Researcher: The site on this target, a DUF3859 domain-containing protein from unclassified Parabacteroides, mixes greasy side chains and exposed strand backbone with charged loops. A binder has to cover the oily parts without stranding polar groups away from water. Ours is a nanobody, and both chains are numbered sequentially.

Target: MPKIAPVFSIKSYGLYTAWDRGSKDLPKIIKHTLDIPAELGVEFGFILSVKKGKGEILEYCIDHPPFCDEDGKVMPPFVGTYFVNSNDFEFFLGDTIWEPADDKRGTWTLVVSYKGKEVARKCFNIF

Starting nanobody: QVQLVESGGGLVQAGGSLRLSCAASGSISRIDTMGWYRQAPGKQRELVAAIYQDGIAIYADSVKGRFTISRDNAKNTVYLQMNSLKPGDTAVYYCNLNGRDKRSRYYYWGQGTQVTVSS

Computed backbone of the complex, before any changes:
Amino acid sequence: MPKIAPVFSIKSYGLYTAWDRGSKDLPKIIKHTLDIPAELGVEFGFILSVKKGKGEILEYCIDHPPFCDEDGKVMPPFVGTYFVNSNDFEFFLGDTIWEPADDKRGTWTLVVSYKGKEVARKCFNIF
Amino acid sequence: QVQLVESGGGLVQAGGSLRLSCAASGSISRIDTMGWYRQAPGKQRELVAAIYQDGIAIYADSVKGRFTISRDNAKNTVYLQMNSLKPGDTAVYYCNLNGRDKRSRYYYWGQGTQVTVSS
Repeated sequence: MPKIAPVFSIKSYGLYTAWDRGSKDLPKIIKHTLDIPAELGVEFGFILSVKKGKGEILEYCIDHPPFCDEDGKVMPPFVGTYFVNSNDFEFFLGDTIWEPADDKRGTWTLVVSYKGKEVARKCFNIF
Repeated sequence: QVQLVESGGGLVQAGGSLRLSCAASGSISRIDTMGWYRQAPGKQRELVAAIYQDGIAIYADSVKGRFTISRDNAKNTVYLQMNSLKPGDTAVYYCNLNGRDKRSRYYYWGQGTQVTVSS
């Protein structure tokens, strides 16, 4: 029996309510937009719906403007993973604008991959 | 400012074991994910294992059943127990930390620790 492949869809994208990453609840969509104000505390990104993917591992990459860490080194793209723990799974991929807000201006490219293949992408402009 | 310090690498014979540790120094209010990646000469860095705040652990297929990741949240430390080591496990092993509080994003890589498995 062939294994049914997971189904991916972007449920929402843009500006979200402030999110406590320790909470089980996802942030709520405020506005669908790709244009994000460079203001401290602004939450942006997308919610990805994953069907029939229980037990699968997703990889993500957030490519961002070349802002620096405290030592003056340009920070690399943020990479990580999500574990899909149900067959009707949703997760938020995004960031919150942090100090200093100015160096966050520019293009942010958020990508999710599954087994080496891109399954979701959004490009945000932080202005 | 956070620094990640890996330890526990070295030279070991095939079939042997090593235990890597990675301690985060500095002030971090929350670590969402800690993980181990590895890079052999001429290859891309690849995921080895990751562990989430709730204790769920994931593993690359090539290490499943041989490696065990664990974390001590009180010490902000992640461990990788590597058993039944093979020459193909030879690589520089890197610790990675993803976390966030209200005011900061915590995204750090360690400097790496060499693991060499001789036949």

Modeller: Every structure and binding effect here is a model prediction, with no experimental measurement behind it. At the start, the binder's CDR2 residues Tyr52, Ile56 and Ile58 lie against the target's strands around Thr81 and Phe83. Framework residues Leu47 and Trp109 rest on target Thr81 and Val79, and CDR3 reaches Arg21, Tyr60, Phe78 and Asp95. Each round makes replacements in the binder and is compared with the template, the best design so far.

Researcher: Take isoleucine in place of Arg30, in CDR1. Is that a predicted gain, a loss, or neutral?

Modeller: A predicted loss. Arg30 only grazes the target's Arg21 and Gly22, and the variant has no reliable docking position. So faint a contact does not explain the result, and the template keeps its arginine.

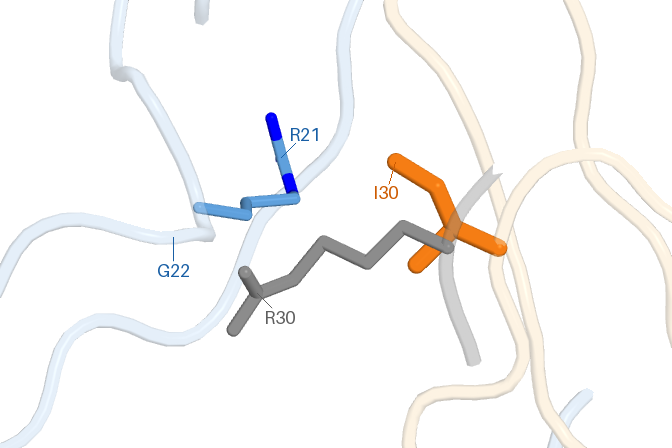
Isoleucine in place of Arg30 near target Arg21 and Gly22, with the old side chain gray, the new one orange and the target's residues blue. Each close-up shows one of several predicted models, with close polar atoms joined by dashes; the discussion ignores those that don't recur across predictions.

Researcher: Is glycine in place of Lys102, in CDR3, expected to help or hurt?

Modeller: It is expected to hurt badly. Lys102 has no lasting contact with the target, yet the model cannot place the variant with confidence. Glycine allows many more backbone shapes, so it may loosen the loop. Lysine stays.

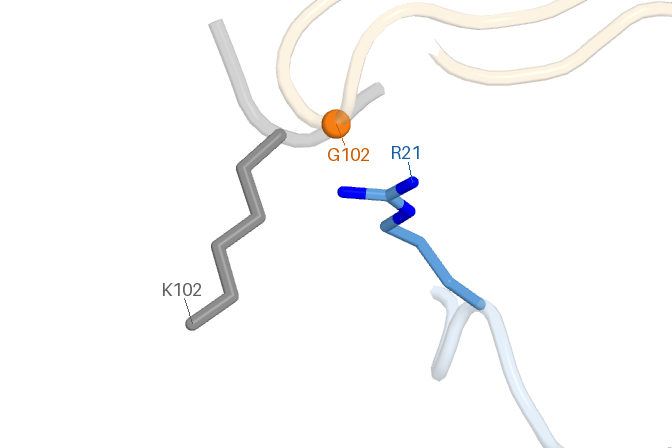
Glycine in place of Lys102, with target Arg21.

Researcher: Is predicted binding impaired by tyrosine in place of Arg100 together with isoleucine in place of Arg105, both in CDR3?

Modeller: Not at all; it is greatly enhanced, and this becomes the template. Arg100 sat against the target's Arg21, positive beside positive, whereas Tyr100 lays a neutral ring on Arg21 and Gly22. Arg105 had a salt bridge to target Asp95 and lay against Phe78 and Trp98. Ile105 gives these up and also settles on Arg21.

The binder shifts too. Its Leu47 gains contact with target Glu59, Arg103 meets Ala18, and Lys102 forms a backbone-to-backbone hydrogen bond with Arg21. Meanwhile, its Asn98 loses a hydrogen bond to target Tyr60, and Tyr107 loses one to the Val79 backbone. Relief of charge repulsion is a plausible reason for the gain, but the replacements come together, so neither can take the credit alone.

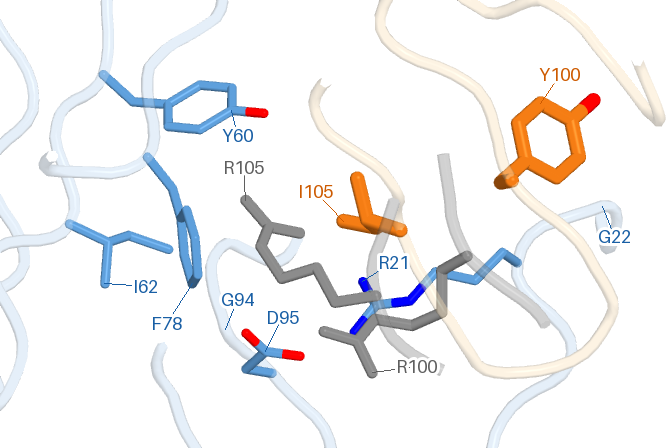
Tyrosine in place of Arg100 and isoleucine in place of Arg105, with target residues including Arg21, Gly22, Phe78 and Asp95.

Researcher: Are arginine in place of Ser104 and leucine in place of Tyr107, again in CDR3, predicted to strengthen or weaken binding?

Modeller: They are predicted to weaken it sharply, and neither is kept. Ser104 only brushes target Arg21, but Tyr107 hydrogen-bonds to target Tyr60 and rests against Tyr60 and Phe78. The variant has no dependable pose. Leucine lacks both the ring and the hydroxyl, which makes it the likelier culprit, though this round cannot separate the two.

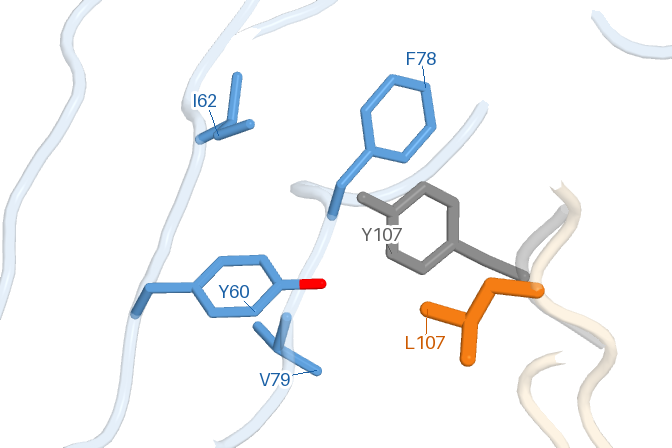
Leucine in place of Tyr107, laid onto the earlier design's pose, with target Tyr60, Ile62, Phe78 and Val79.

Researcher: Does lysine in place of Arg103, in CDR3, reduce predicted binding?

Modeller: Yes, by a large margin. Arg103 forms a salt bridge with target Glu43, hydrogen-bonds to the Gly41 backbone and lies against Ala18, while its own backbone bonds to Arg21 and Thr96. Lysine retains only the backbone bond to Thr96. Charge alone appears insufficient: arginine's broad, flat guanidinium group can serve several partners at once. Arg103 stays.

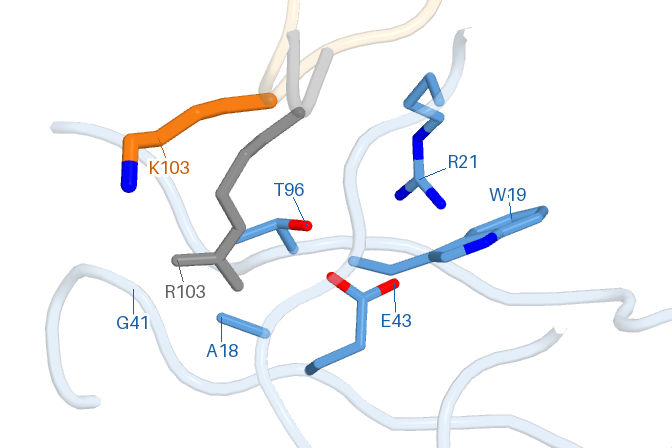
Lysine in place of Arg103, with target Ala18, Arg21, Gly41, Glu43 and Thr96.

Researcher: How would you label tryptophan in place of Tyr52, in CDR2: gain, loss, or neutral?

Modeller: A large predicted loss, so tyrosine remains. Tyr52 hydrogen-bonds to the target's Thr81 and to the backbone of Thr81 and Phe83, and it leans on Phe83. Tryptophan lies against Tyr82 and Phe83 but makes none of those bonds. A bigger ring apparently cannot make up for leaving the strand's polar groups without their partner.

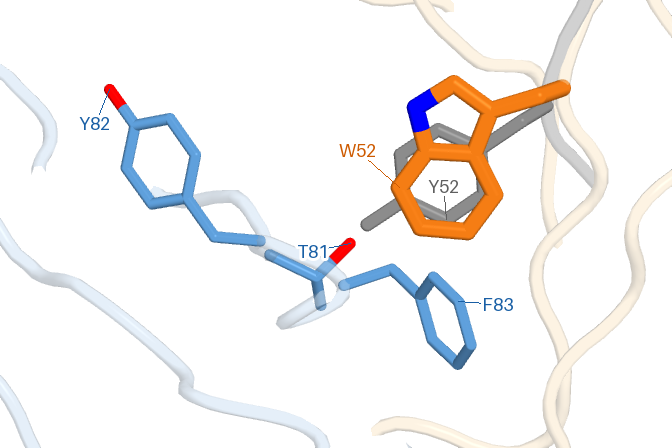
Tryptophan in place of Tyr52, with target Thr81, Tyr82 and Phe83.

Researcher: Does glutamate in place of Asp101, in CDR3, help or hurt in the model?

Modeller: It helps predicted binding, and Glu101 enters the template. Asp101 scarcely reaches target Arg21, and glutamate, with the same charge on a longer arm, has no persistent target contact. The contacts leave this gain unexplained.

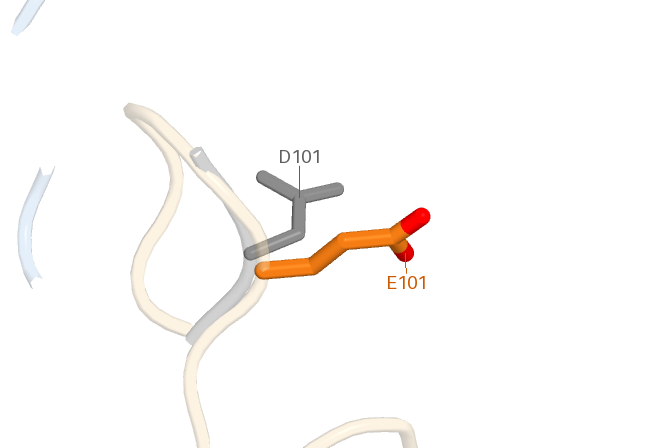
Glutamate in place of Asp101, with no target residue close enough to be drawn.

Researcher: Is modelled binding impaired by isoleucine in place of Arg30 in CDR1, combined with arginine in place of Ile105 in CDR3?

Modeller: Yes, severely, and the template is unchanged. Arg30 has no regular target contact here, while Ile105 rests on target Arg21. No convincing complex emerges for the variant. Arginine at 105 could bring positive charge up against Arg21, but isoleucine at 30 was already unfavorable alone, so the blame cannot be assigned.

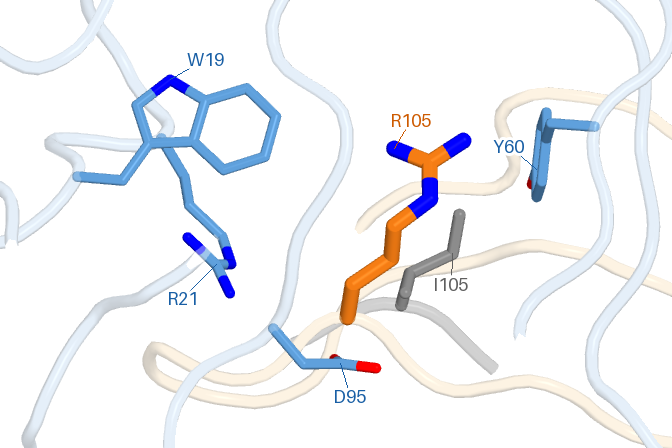
Arginine in place of Ile105, with target Trp19, Arg21, Tyr60 and Asp95.

Researcher: Is glutamine in place of Tyr107 predicted to strengthen or weaken binding?

Modeller: It is predicted to weaken it greatly. In this template, the CDR3 tyrosine hydrogen-bonds to target Tyr60 and covers Tyr60, Phe78 and Val79. With glutamine, the binder's placement becomes uncertain. An amide can form hydrogen bonds, but it probably makes a poor cover for this aromatic, greasy patch. Tyrosine is retained.

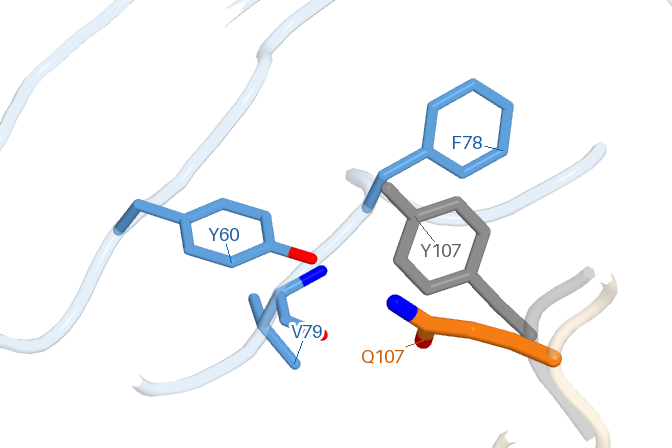
Glutamine in place of Tyr107, laid onto the earlier design's pose, with target Tyr60, Phe78 and Val79.

Researcher: Does arginine in place of Ser104, on its own, reduce predicted binding?

Modeller: No, it increases it, and Arg104 joins the template. Serine made only glancing contact with target Arg21, whereas arginine lies against target Trp98. A long, positively charged side chain suits the electron-rich face of an indole ring, which may account for the gain. This also points to Leu107 as the trouble in the earlier pair, although the template has since acquired Glu101.

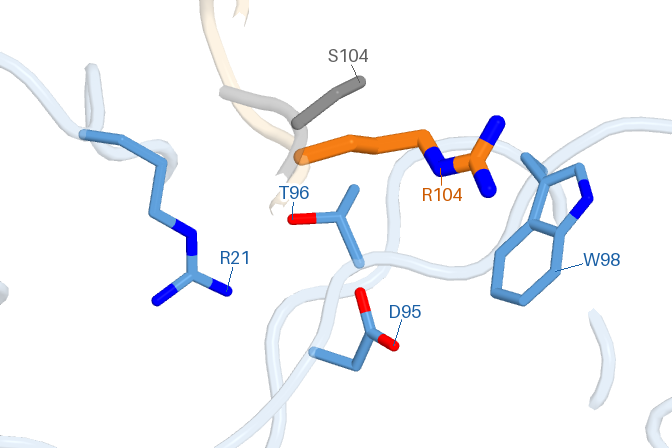
Arginine in place of Ser104, with target Arg21, Asp95, Thr96 and Trp98.

Researcher: Is phenylalanine in place of Tyr107 a gain, a loss, or neutral for predicted binding?

Modeller: A large loss in the model, so it is dropped. The ring still meets target Tyr60 and Phe78, but the hydrogen bond to Tyr60 and the contact with Val79 disappear. The pose moves, and the binder's Arg103 no longer packs against target Thr96. Taken with leucine and glutamine, this suggests that the position needs ring and hydroxyl together.

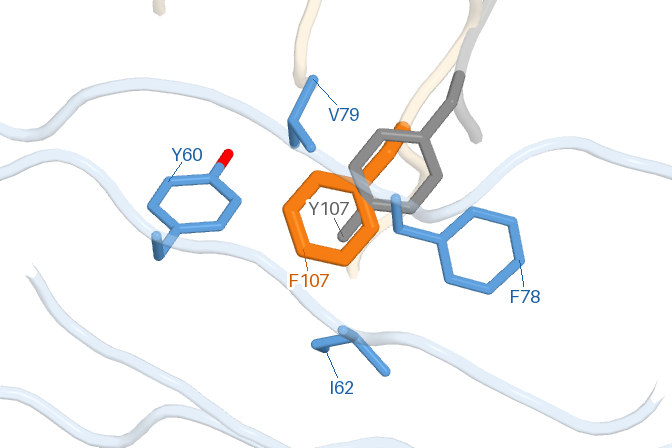
Phenylalanine in place of Tyr107, with target Tyr60, Ile62, Phe78 and Val79.

Researcher: Are serine in place of Ala50 in CDR2 and methionine in place of Arg103 in CDR3 expected to help or hurt?

Modeller: They are expected to hurt a great deal, and neither is carried forward. Ala50 hardly contacts target Thr81, while Arg103 ties together target Ala18, Arg21, Gly41, Glu43 and Thr96. The variant finds no trustworthy pose. Methionine is long but cannot form the salt bridge with Glu43, so the lysine result makes it the main suspect. Serine's own effect is unknown.

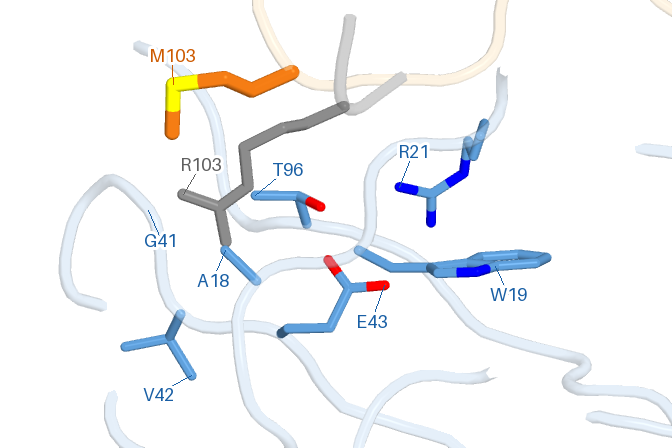
Methionine in place of Arg103, with target Ala18, Arg21, Gly41, Glu43 and Thr96.

Researcher: Is predicted binding impaired by histidine in place of Tyr100, in CDR3?

Modeller: Yes, heavily. Tyr100 covers target Arg21 and Gly22, but histidine holds no stable contact, and the binder's Tyr107 also slips off target Val79. The smaller, more polar ring seems unable to sit on that loop as tyrosine does. Tyr100 stays.

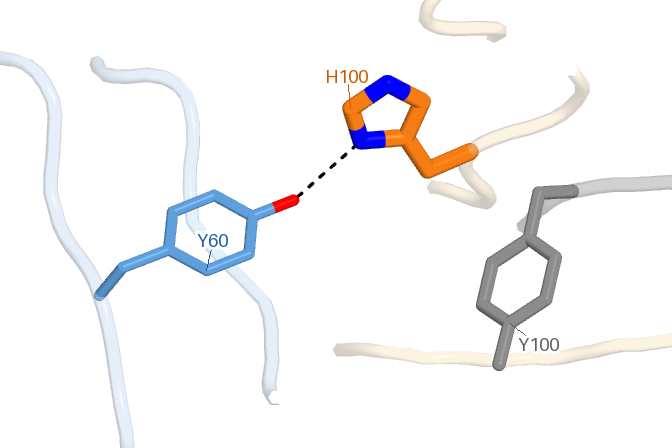
Histidine in place of Tyr100, with the old binder laid onto the new pose and target Tyr60 drawn.

Researcher: Is aspartate in place of Asn98, in CDR3, predicted to strengthen or weaken binding?

Modeller: It is predicted to weaken it substantially, so asparagine is kept. Asn98 now hydrogen-bonds to the backbone of target Val79, while aspartate merely skims Tyr60. The binder's Tyr52 also loses its bond to the target's Thr81 backbone. Aspartate has nearly the same shape, but it exchanges a hydrogen-bond donor for a negative charge, probably a poor match for a backbone carbonyl.

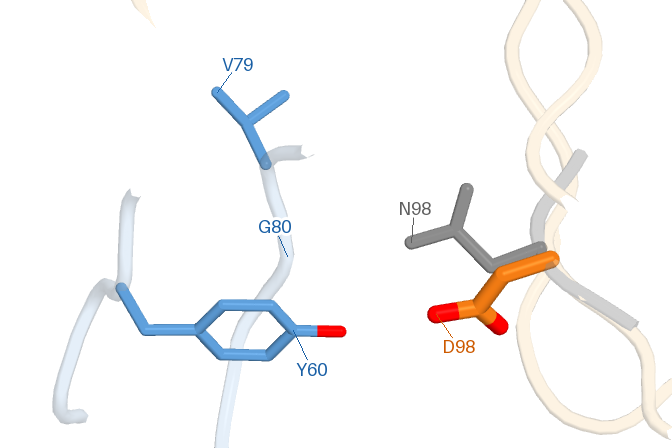
Aspartate in place of Asn98, with target Tyr60, Val79 and Gly80.

Researcher: Does proline in place of Arg104, in CDR3, reduce predicted binding?

Modeller: Yes, steeply, and the template stands. Arg104 lies on target Trp98, and the proline variant cannot be docked with any certainty. Serine was tolerated here without that contact, so proline may also bend the backbone in a way that displaces the neighboring Arg103.

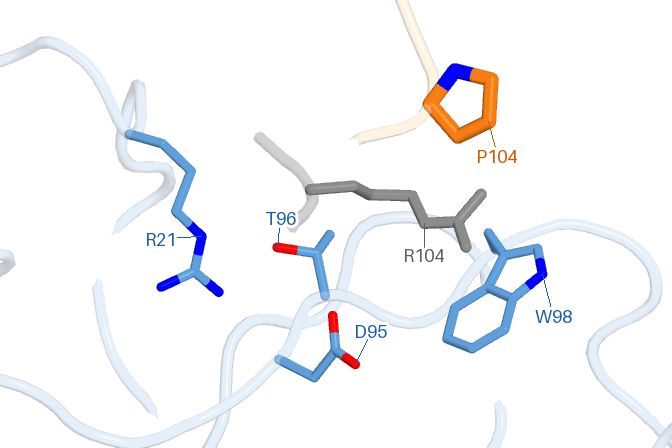
Proline in place of Arg104, laid onto the earlier design's pose, with target Arg21, Asp95, Thr96 and Trp98.

Researcher: Which design comes out best overall?

Modeller: The one carrying Tyr100, Glu101, Arg104 and Ile105, all in CDR3. It is predicted to bind far better than the starting nanobody, and its modelled interface is confident.

Final design: QVQLVESGGGLVQAGGSLRLSCAASGSISRIDTMGWYRQAPGKQRELVAAIYQDGIAIYADSVKGRFTISRDNAKNTVYLQMNSLKPGDTAVYYCNLNGYEKRRIYYYWGQGTQVTVSS

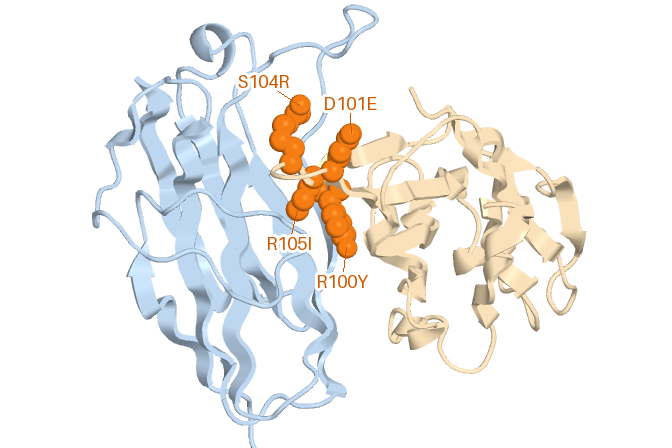
The whole final complex, with the target pale blue, the binder pale orange and the side chains that differ from the start as orange spheres.

Researcher: So what does this target want from a binder?

Modeller: Along the strands, the predictions favor side chains that both pack and hydrogen-bond: the binder's Tyr52 at target Thr81 and Phe83, and Tyr107 at Tyr60, Phe78 and Val79. They also favor a neutral amide at 98 for the target's Val79 backbone. The binder's Tyr37, Leu47, Ile56, Ile58 and Trp109 supply the surrounding packing, though none is varied here.

Toward the loops, the predictions favor arginine at 103 for target Glu43 and Gly41, arginine at 104 for Trp98, and uncharged Tyr100 and Ile105 against Arg21. Glu101 and Arg30 are preferred for reasons the contacts do not reveal. They argue against crowding target Arg21 with positive charge, putting glycine at 102 or proline at 104, and trusting look-alike replacements at 52, 98, 103 or 107 that give up a hydrogen bond.